# Side-chain requirements of an antibody Fv against a DUF493 domain

The surface that this antibody Fv covers on its target, a DUF493 domain-containing protein from Campylobacterota, is formed mainly by two helical stretches and their adjoining loops. The helices present several glutamates, while the loops offer polar and basic side chains and a proline.

Target sequence: MKELKDFDQKVKIEYPTIWRYKVIGENAKKTREAIESVTNRPTTITFSKQSNRGKYQSFNADIMVHSEEERENIYQELKAHKDVKMVL

Starting design: VH: QVQLVQSGAEVKKPGSSVKVSCKASGYTSLTPEVSWVRQAPGQGLEYLGIINIVSGYTNYNEKFKGRVTITADKSTSTAYMELSSLRSEDTAVYYCAREIVPSKKFTDHTLVWGQGTMVTVSS VL: DVVMTQSPLSLPVTLGQPASISCRSSQSLVLSNGFTYLYWFQQRPGQSPRRLIYKVSNRDSGVPDRFSGSGSGTDFTLKISRVEAEDVGVYYCMQNLQEPPTFGQGTKLEIK

Backbone model:
């Protein structure tokens, strides 16, 4: 490939890989439970930060993903969870 | 209403293979993992393996030593469990299971089971 | 494999009385993420299994509050505060921390 592919220089992600999701919720316990619920495998969860007078909690969820489709599916499941405000 | 519908009962000879299907129907917030469990008559529950129907990733109970193969067709939301080199001790009811987690639309947190598929291995 | 040991294996109970089932794992079920990967299942005669409790003490949707789970590390308990006729069946504990997931032998609950 030549010129057009040169525009589209994406970093190629090799799978499987550990992907980091930033998950924001209003209740720390429920947010952690939401992260754990999106996969059948135990998940590394670390606190990232608290904001706005303690209203929001942010956690890093390090999840092994086996394809780009799985990576996107987990993002959508986290985003859809009732106890999750935002996913980055 | 979410259901997992499994294929029907099978009678097999030793040395043959069986393939059991498990299809999700109804609206769902099912997670993509499908677990397979079996139960011999009068016995307890035994884990076989799992597939992520989105990625195709599988993990098997090593007890079955390559006799179990779990596959999926994500376009039909169907998982399959194939057990080869059947023995009489493989006579059991085979179940699939998938989890529902709470969403903004549905608050249920539960594990949905198929109805079970009886596989009988006899001479 | 992690061995899950239940006691008792047979549990006759009078209607309306409490019941308690013990489960012990051969290894700790606690992970550094703070979760403990212990689950309880019920199987009524002739039916598919049904999960009652996930991660030690959390009831699945639709599970009556007379069911409660407790425990830590390697020792866990399922309690039924007042046994009803519909509670007849076999109860299994399960761990899902170490591959493969493993079940206890089962506890058969019967009405005296």
């Amino acid at each position: 490939m030549k010129e057009l592919k040169d525009f589209d220089q994406k970093v190629k992600i090799e799978y499987p890989t550990i992907w980091r999701y930033k998950v924001i919720g209003e209740n720390a316990k429920k947010t952690r439970e939401a992260i754990e619920s999106v996969t059948n495998r135990p998940t590394t969860i670390t606190f990232s930060k608290q904001s706005n007078r303690g209203k929001y909690q942010s956690f890093n969820a390090d999840i092994m993903v086996h394809s780009e489709e799985e990576r996107e599916n987990i993002y959508q499941e986290l985003k859809a969870h009732k106890d999750v405000k935002m996913v980055l | 209403q979410v259901q997992l519908v499994q294929s029907g009962a099978e009678v097999k000879k030793p040395g043959s293979s069986v393939k059991v299907s498990c299809k999700a129907s109804g609206y769902t917030s099912l997670t993509p993992e499908v677990s397979w469990v079996r139960q011999a008559p009068g016995q307890g529950l035994e884990y076989l393996g799992i597939i992520n129907i989105v990625s195709g990733y599988t993990n098997y109970n090593e007890k079955f030593k390559g006799r179990v193969t779990i596959t999926a067709d994500k376009s039909t939301s169907t998982a399959y469990m194939e057990l080869s080199s059947l023995r009489s001790e493989d006579t059991a009811v085979y179940y699939c299971a998938r989890e529902i987690v709470p969403s903004k639309k549905f608050t249920d947190h539960t594990l949905v089971w198929g109805q079970g598929t009886m596989v009988t291995v006899s001479s | 494999d992690v061995v899950m040991t239940q006691s008792p294996l047979s549990l006759p109970v009078t209607l309306g009385q409490p019941a308690s089932i013990s489960c012990r794992s051969s290894q700790s079920l606690v992970l550094s993420n703070g979760f403990t990967y212990l689950y309880w299942f019920q199987q009524r005669p002739g039916q598919s299994p049904r999960r009652l409790i996930y991660k030690v003490s959390n009831r699945d949707s639709g599970v009556p509050d007379r069911f409660s789970g407790s425990g830590s590390g390697t020792d866990f308990t399922l309690k039924i505060s007042r046994v009803e006729a519909e509670d007849v069946g076999v109860y299994y504990c399960m761990q899902n921390l170490q591959e493969p997931p493993t079940f206890g032998q089962g506890t058969k609950l019967e009405i005296k």

All structures and outcomes here are computed, so the rankings express the quality of a predicted interface and rest on no experiment. Numbering is sequential along each chain and follows no antibody scheme. Binder residues are marked VH or VL, and all others belong to the target.

In the starting model, VL CDR1 lies across target R32, E33, E36 and P42. VH CDR2 meets target H66, E69, E70 and N73, VH CDR3 reaches the loop bearing H81 and K82, and VH CDR1 and CDR2 both touch N40. Each candidate is made from, and compared with, the best design so far, called the working design.

## 1. VH S103Y

VH S103, in CDR3, only grazes target A80, H81 and K82. With tyrosine in its place, the candidate ranks far worse and is set aside. The complex cannot be modelled with confidence, so any explanation is tentative, but an aromatic ring may be too large to fit against this loop.

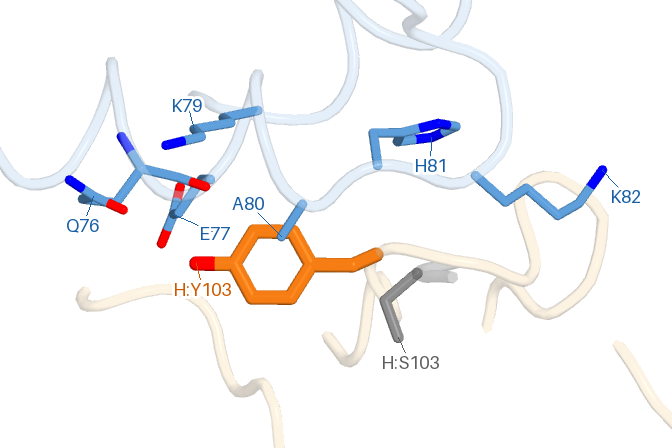
VH S103Y laid onto the earlier pose near target A80, H81 and K82, with the old side chain gray, the new one orange and target residues blue. The close-ups each come from a single predicted structure, whose polar contacts are dashed; the discussion ignores those that don't recur across predictions.

## 2. VH S103M and VL L31V

Methionine replaces the same serine beside target A80, while valine replaces VL L31, a CDR1 residue resting on target P42. The pair is predicted to be strongly deleterious and is not kept. No reliable binding geometry emerges. Methionine may crowd the loop, or the shorter valine may fall short of the proline, and these effects cannot be separated.

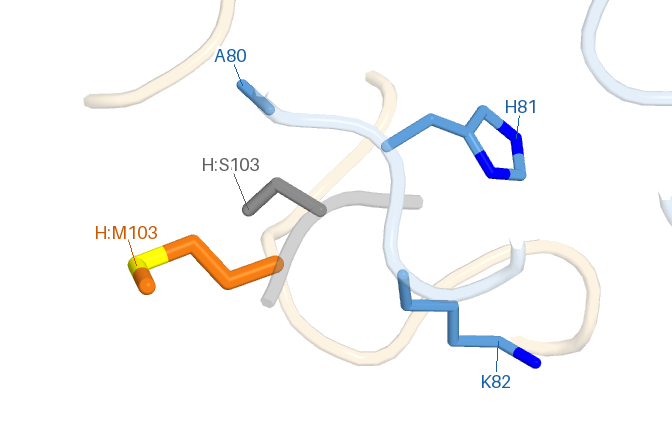
VH S103M laid onto the earlier pose, with target A80, H81 and K82.

## 3. VH E33Y

VH E33, in CDR1, lies against target N40 and is replaced by tyrosine. This candidate is predicted to bind better and becomes the working design. The tyrosine covers both T39 and N40, and elsewhere VL E99 gains contact with target R41. A broad ring probably suits these uncharged loop residues better than a carboxylate, which is costly to shield from water.

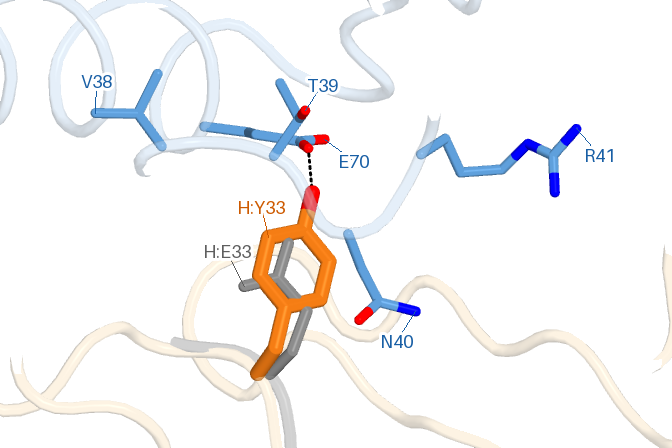
VH E33Y with target T39, N40 and R41.

## 4. VH P102N

Asparagine replaces VH P102, a CDR3 residue that sits against target H81 and K82 and shares a backbone hydrogen bond with K82. The candidate ranks far worse, so proline stays. The model gives no dependable placement for the Fv. Because proline restricts backbone rotation, its removal may let CDR3 relax out of the shape that pairs with the target loop.

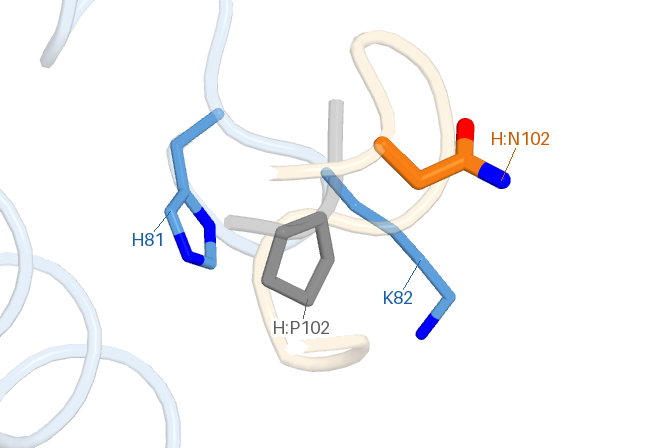
VH P102N laid onto the earlier pose, with target H81 and K82.

## 5. VH S103T

VH S103, still in light contact with target A80, H81 and K82, is changed to threonine. The replacement is predicted to be beneficial and is carried forward. Threonine settles against A80, and VH V54 gains contact with target E70. One added methyl group plausibly fills a small gap while preserving the hydroxyl, at a site that seems unable to take much more bulk.

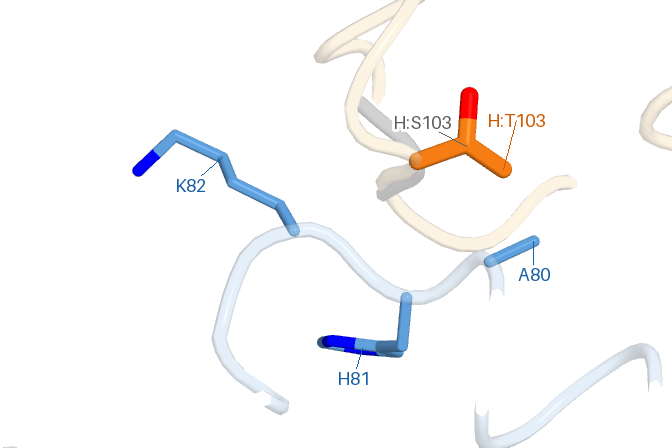
VH S103T beside target A80, H81 and K82.

## 6. VL L31H

Histidine takes the place of VL L31 against target P42. The candidate ranks better and is adopted. Histidine touches the same proline, while contacts of VH P32 with target E77 and VH V101 with target H81 fall away. A flat imidazole may sit well on the proline ring, but the contacts alone do not explain the gain.

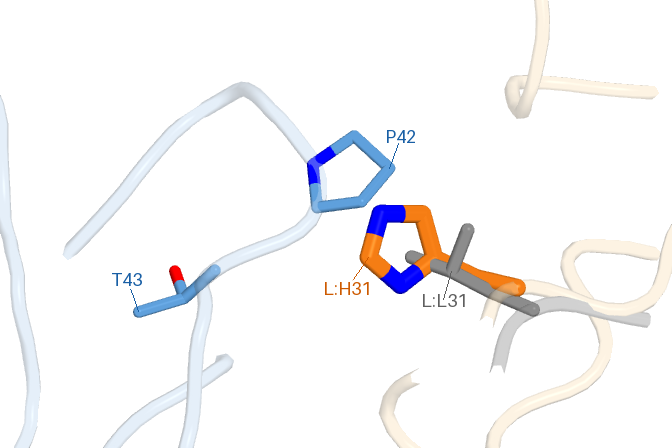
VL L31H with target P42 and T43.

## 7. VH P32Y

VH P32, in CDR1, makes only marginal contact with target N73 and E77. Its replacement by tyrosine is predicted to be deleterious, and the working design is unchanged. The ring does lie against both helix residues, so closer contact is not sufficient. Its bulk may keep the surrounding loops from seating well.

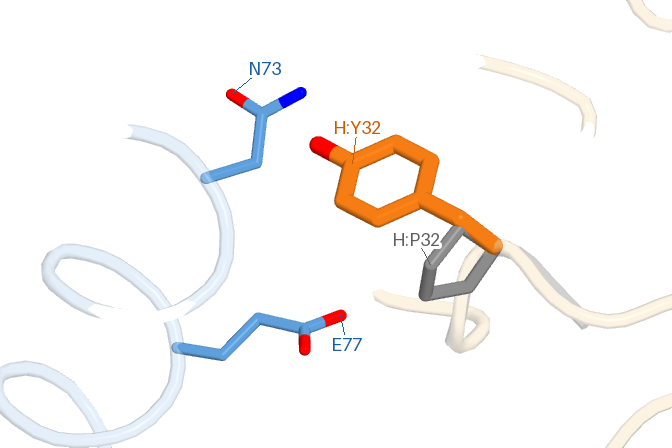
VH P32Y with target N73 and E77.

## 8. VH P32A

The same proline, skirting target N73 and E77, is replaced by alanine. Predicted to bind better, this candidate becomes the working design. The alanine backbone forms a hydrogen bond to E77, and VH N52, VH S55 and VH V101 gain contacts with target E70, H66 and H81, respectively. Alanine supplies the amide hydrogen that proline lacks and, unlike tyrosine, is probably small enough to allow a close approach to the helix.

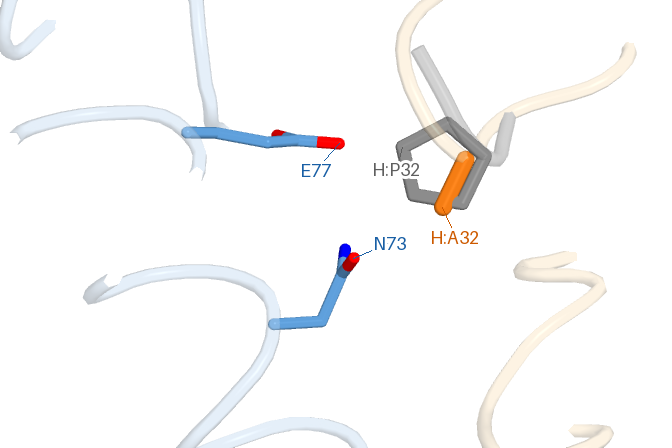
VH P32A with target N73 and E77.

## 9. VH E99N and VH T107P

Two CDR3 positions change together: VH E99, which has no stable target contact, becomes asparagine, and VH T107, which touches target K82, becomes proline. The candidate ranks better, and both replacements are retained.

The asparagine likewise has no steady partner, and the proline keeps the K82 contact. VH V101 moves from target S37 to E77, VH K104 exchanges hydrogen bonds to the K79 and A80 backbone for contact with K82, and VL N96 gains a hydrogen bond to target R41. Removing a charge and stiffening the backbone may reshape CDR3, although neither replacement can be credited alone.

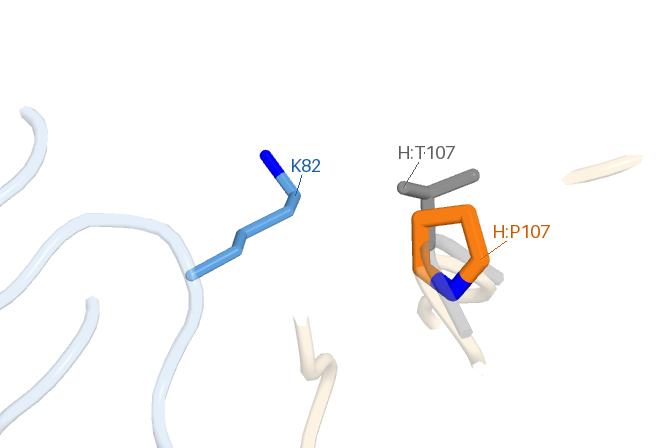
VH T107P beside target K82.

## 10. VH N52F

VH N52, in CDR2, rests on target E70 and is replaced by phenylalanine. The candidate is predicted to bind far worse and is dropped. The ring reaches N40 as well as E70, but VH Y33 loses target T39, VH V54 loses N73, and VL N96 loses its hydrogen bond to R41. Despite some new contacts elsewhere, the large nonpolar group appears to disturb a closely fitted polar region.

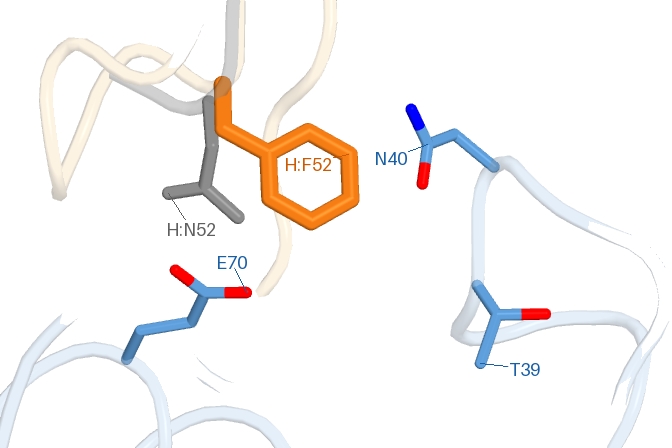
VH N52F with target T39, N40 and E70.

## 11. VH A32K

Lysine replaces VH A32, which in the current working design only brushes target N73 and E77. This ranks far worse, and alanine is kept. The lysine forms a salt bridge with E77, lies against target I74 and donates a hydrogen bond to the V38 backbone. These interactions look attractive, but they may not repay the cost of fitting a long, charged side chain into a confined site.

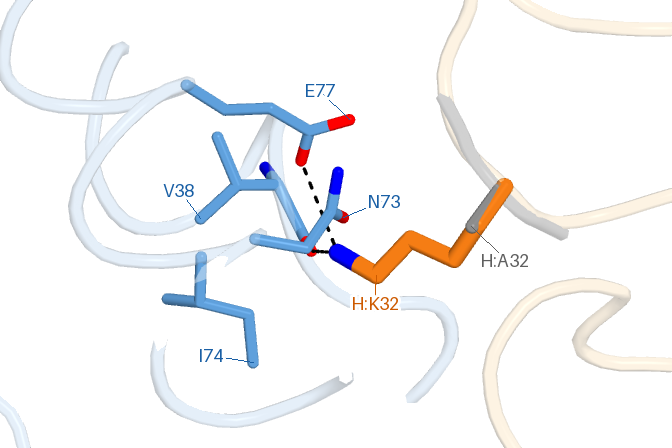
VH A32K among target V38, N73, I74 and E77.

## 12. VL F35I

VL F35, in CDR1, spans target R32, E33 and E36. Changing it to isoleucine is predicted to be neutral, so the working design retains phenylalanine. Isoleucine touches only E36, while VL Y54 and VL N58 gain hydrogen bonds to target E33 and K29, respectively. These polar contacts may offset the reduced coverage of the helix.

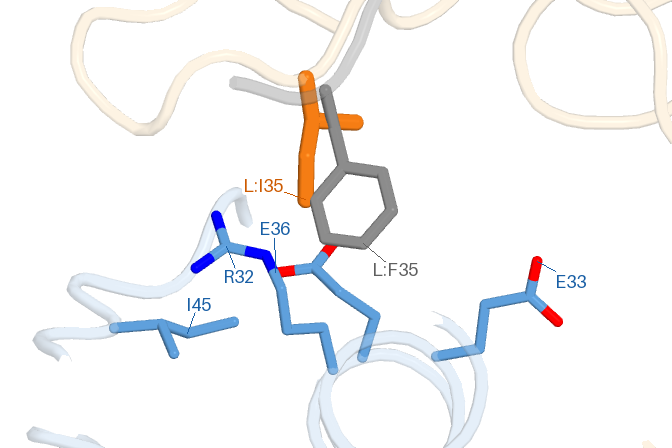
VL F35I with target R32, E33 and E36.

## 13. VH P102F

Phenylalanine replaces VH P102, which lies against target H81 and K82 and pairs with the K82 backbone. The replacement is predicted to be strongly deleterious and is not carried forward. The Fv shifts on the target and the new ring lands on T39 and N40, while VH Y33 loses T39 and VH I50 loses N40. Together with the asparagine result, this suggests that the site depends on proline's compact, constrained shape.

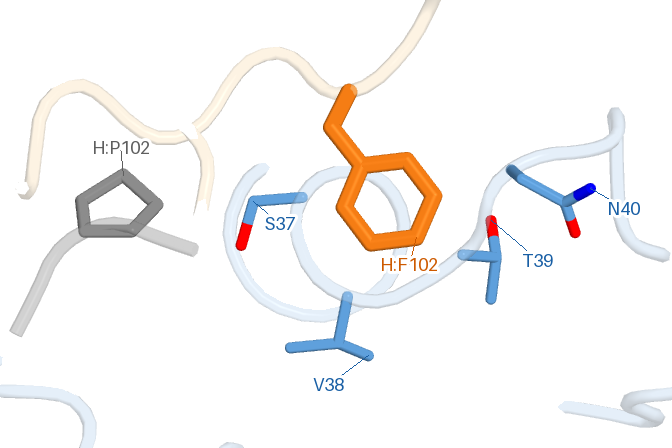
VH P102F near target T39 and N40, with the old binder laid onto the new pose.

## 14. VH K104R

VH K104, in CDR3, touches target K82 and lies near the similarly charged K85. With arginine here, the candidate ranks about the same, and lysine remains. Arginine keeps the K82 contact and adds hydrogen bonds to the backbone of target K82 and V84. The positive charge persists in a basic neighbourhood, which may limit any benefit.

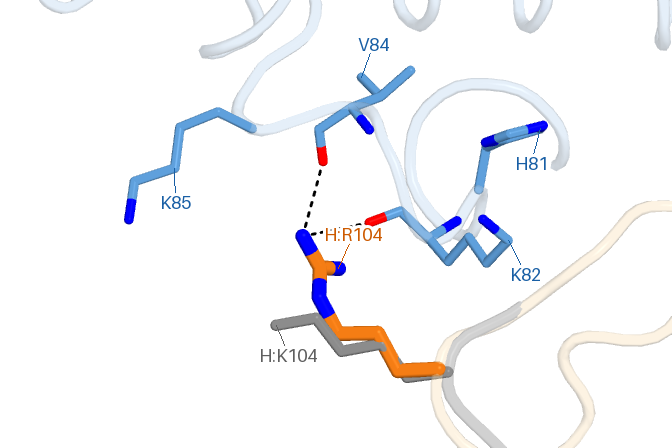
VH K104R with target K82, V84 and K85.

## 15. VL G34E

Glutamate replaces VL G34, a CDR1 residue in slight contact with target R32. The replacement is predicted to be neutral and is not adopted. Glutamate also scarcely reaches R32 and forms no salt bridge with it, probably because the side chain remains largely in solvent.

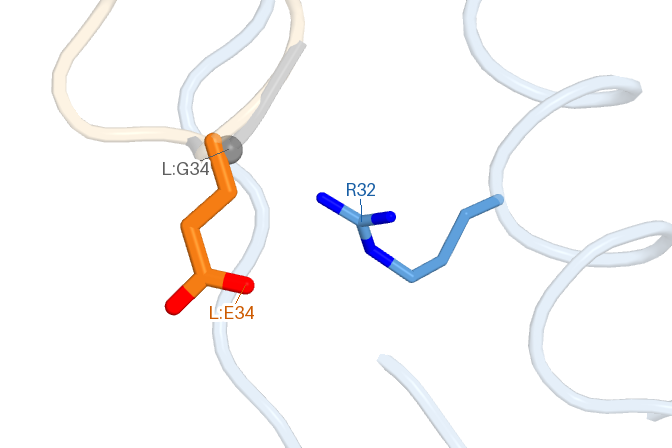
VL G34E beside target R32.

## 16. VL N33W

VL N33, in CDR1, hydrogen bonds to target R32 through its backbone and to the target T43 backbone through its side chain. The candidate with tryptophan here is predicted to bind worse, so asparagine stays. Tryptophan keeps the R32 bond and lies against target R32, I45 and F47, but the T43 bond disappears and VL H31 loses P42. The added nonpolar contact apparently does not make up for those losses.

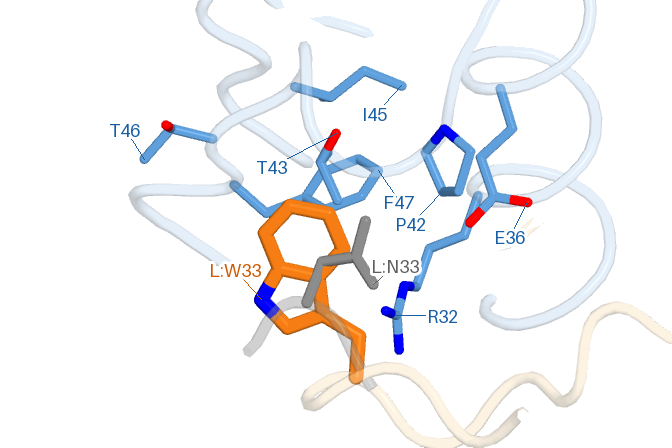
VL N33W with target R32, P42, T43, I45 and F47.

## 17. VH L30K and VH Y33P

In CDR1, lysine replaces VH L30, which grazes target E77, and proline replaces VH Y33, which covers target T39 and N40 and hydrogen bonds to N40. The candidate ranks far worse and is discarded. The lysine touches target N73 and bonds to E77 through its backbone, whereas the proline keeps only a packing contact with N40. Neighbouring CDR1 residues gain helix contacts as VH N52, VH V54 and VH V101 each lose one. Loss of the tyrosine is a plausible cause, but the lysine may also contribute.

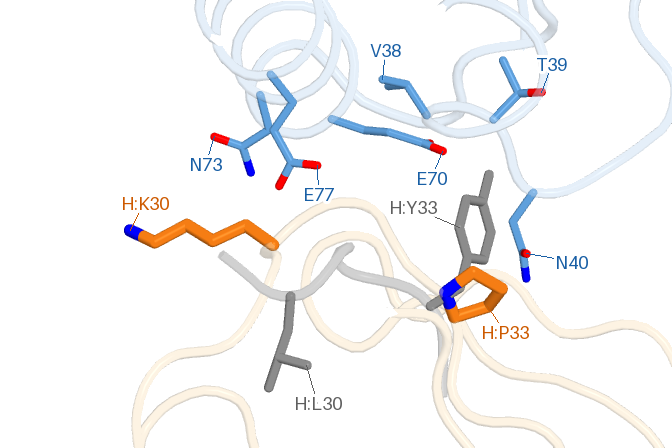
VH Y33P and VH L30K with target T39, N40, N73 and E77.

## The resulting design and the preferences of the target

The best design overall is candidate 9, which carries VH P32A, VH E33Y, VH E99N, VH S103T, VH T107P and VL L31H. It ranks far better than the starting design, and its interface is predicted with confidence.

Final design: VH: QVQLVQSGAEVKKPGSSVKVSCKASGYTSLTAYVSWVRQAPGQGLEYLGIINIVSGYTNYNEKFKGRVTITADKSTSTAYMELSSLRSEDTAVYYCARNIVPTKKFPDHTLVWGQGTMVTVSS VL: DVVMTQSPLSLPVTLGQPASISCRSSQSLVHSNGFTYLYWFQQRPGQSPRRLIYKVSNRDSGVPDRFSGSGSGTDFTLKISRVEAEDVGVYYCMQNLQEPPTFGQGTKLEIK

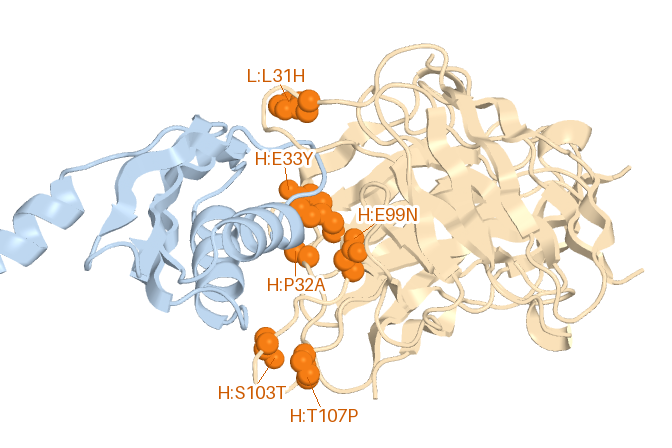
The whole final complex, with the target pale blue, the binder pale orange and side chains that differ from the start shown as orange spheres.

In VH CDR1, the predictions favor a small residue, alanine, at VH 32 beside target N73 and E77, followed by tyrosine at VH 33 over T39 and N40. In CDR2 they favor the compact, polar VH N52 against target E70. The target segment from A80 to K82 is best met by proline at VH 102 and threonine at VH 103, with VH N99 and VH P107 supported only as a pair.

In VL, the predictions favor histidine at VL 31 on target P42 and asparagine at VL 33 for its bond to the T43 backbone. The modelled interface also pairs VL Y37 and VL K55 with target E36, and VL N96 and VL E99 with target R41, although no candidate varies these positions. VL G34E, VL F35I and VH K104R are tolerated without predicted gain.

The changes to avoid are removal of the VH 102 proline and large side chains at VH 32, VH 52, VH 103 and VL 33. Several such replacements add local contacts and still rank worse, so the predictions favor side chains that fit the available space and preserve the interactions of their neighbours.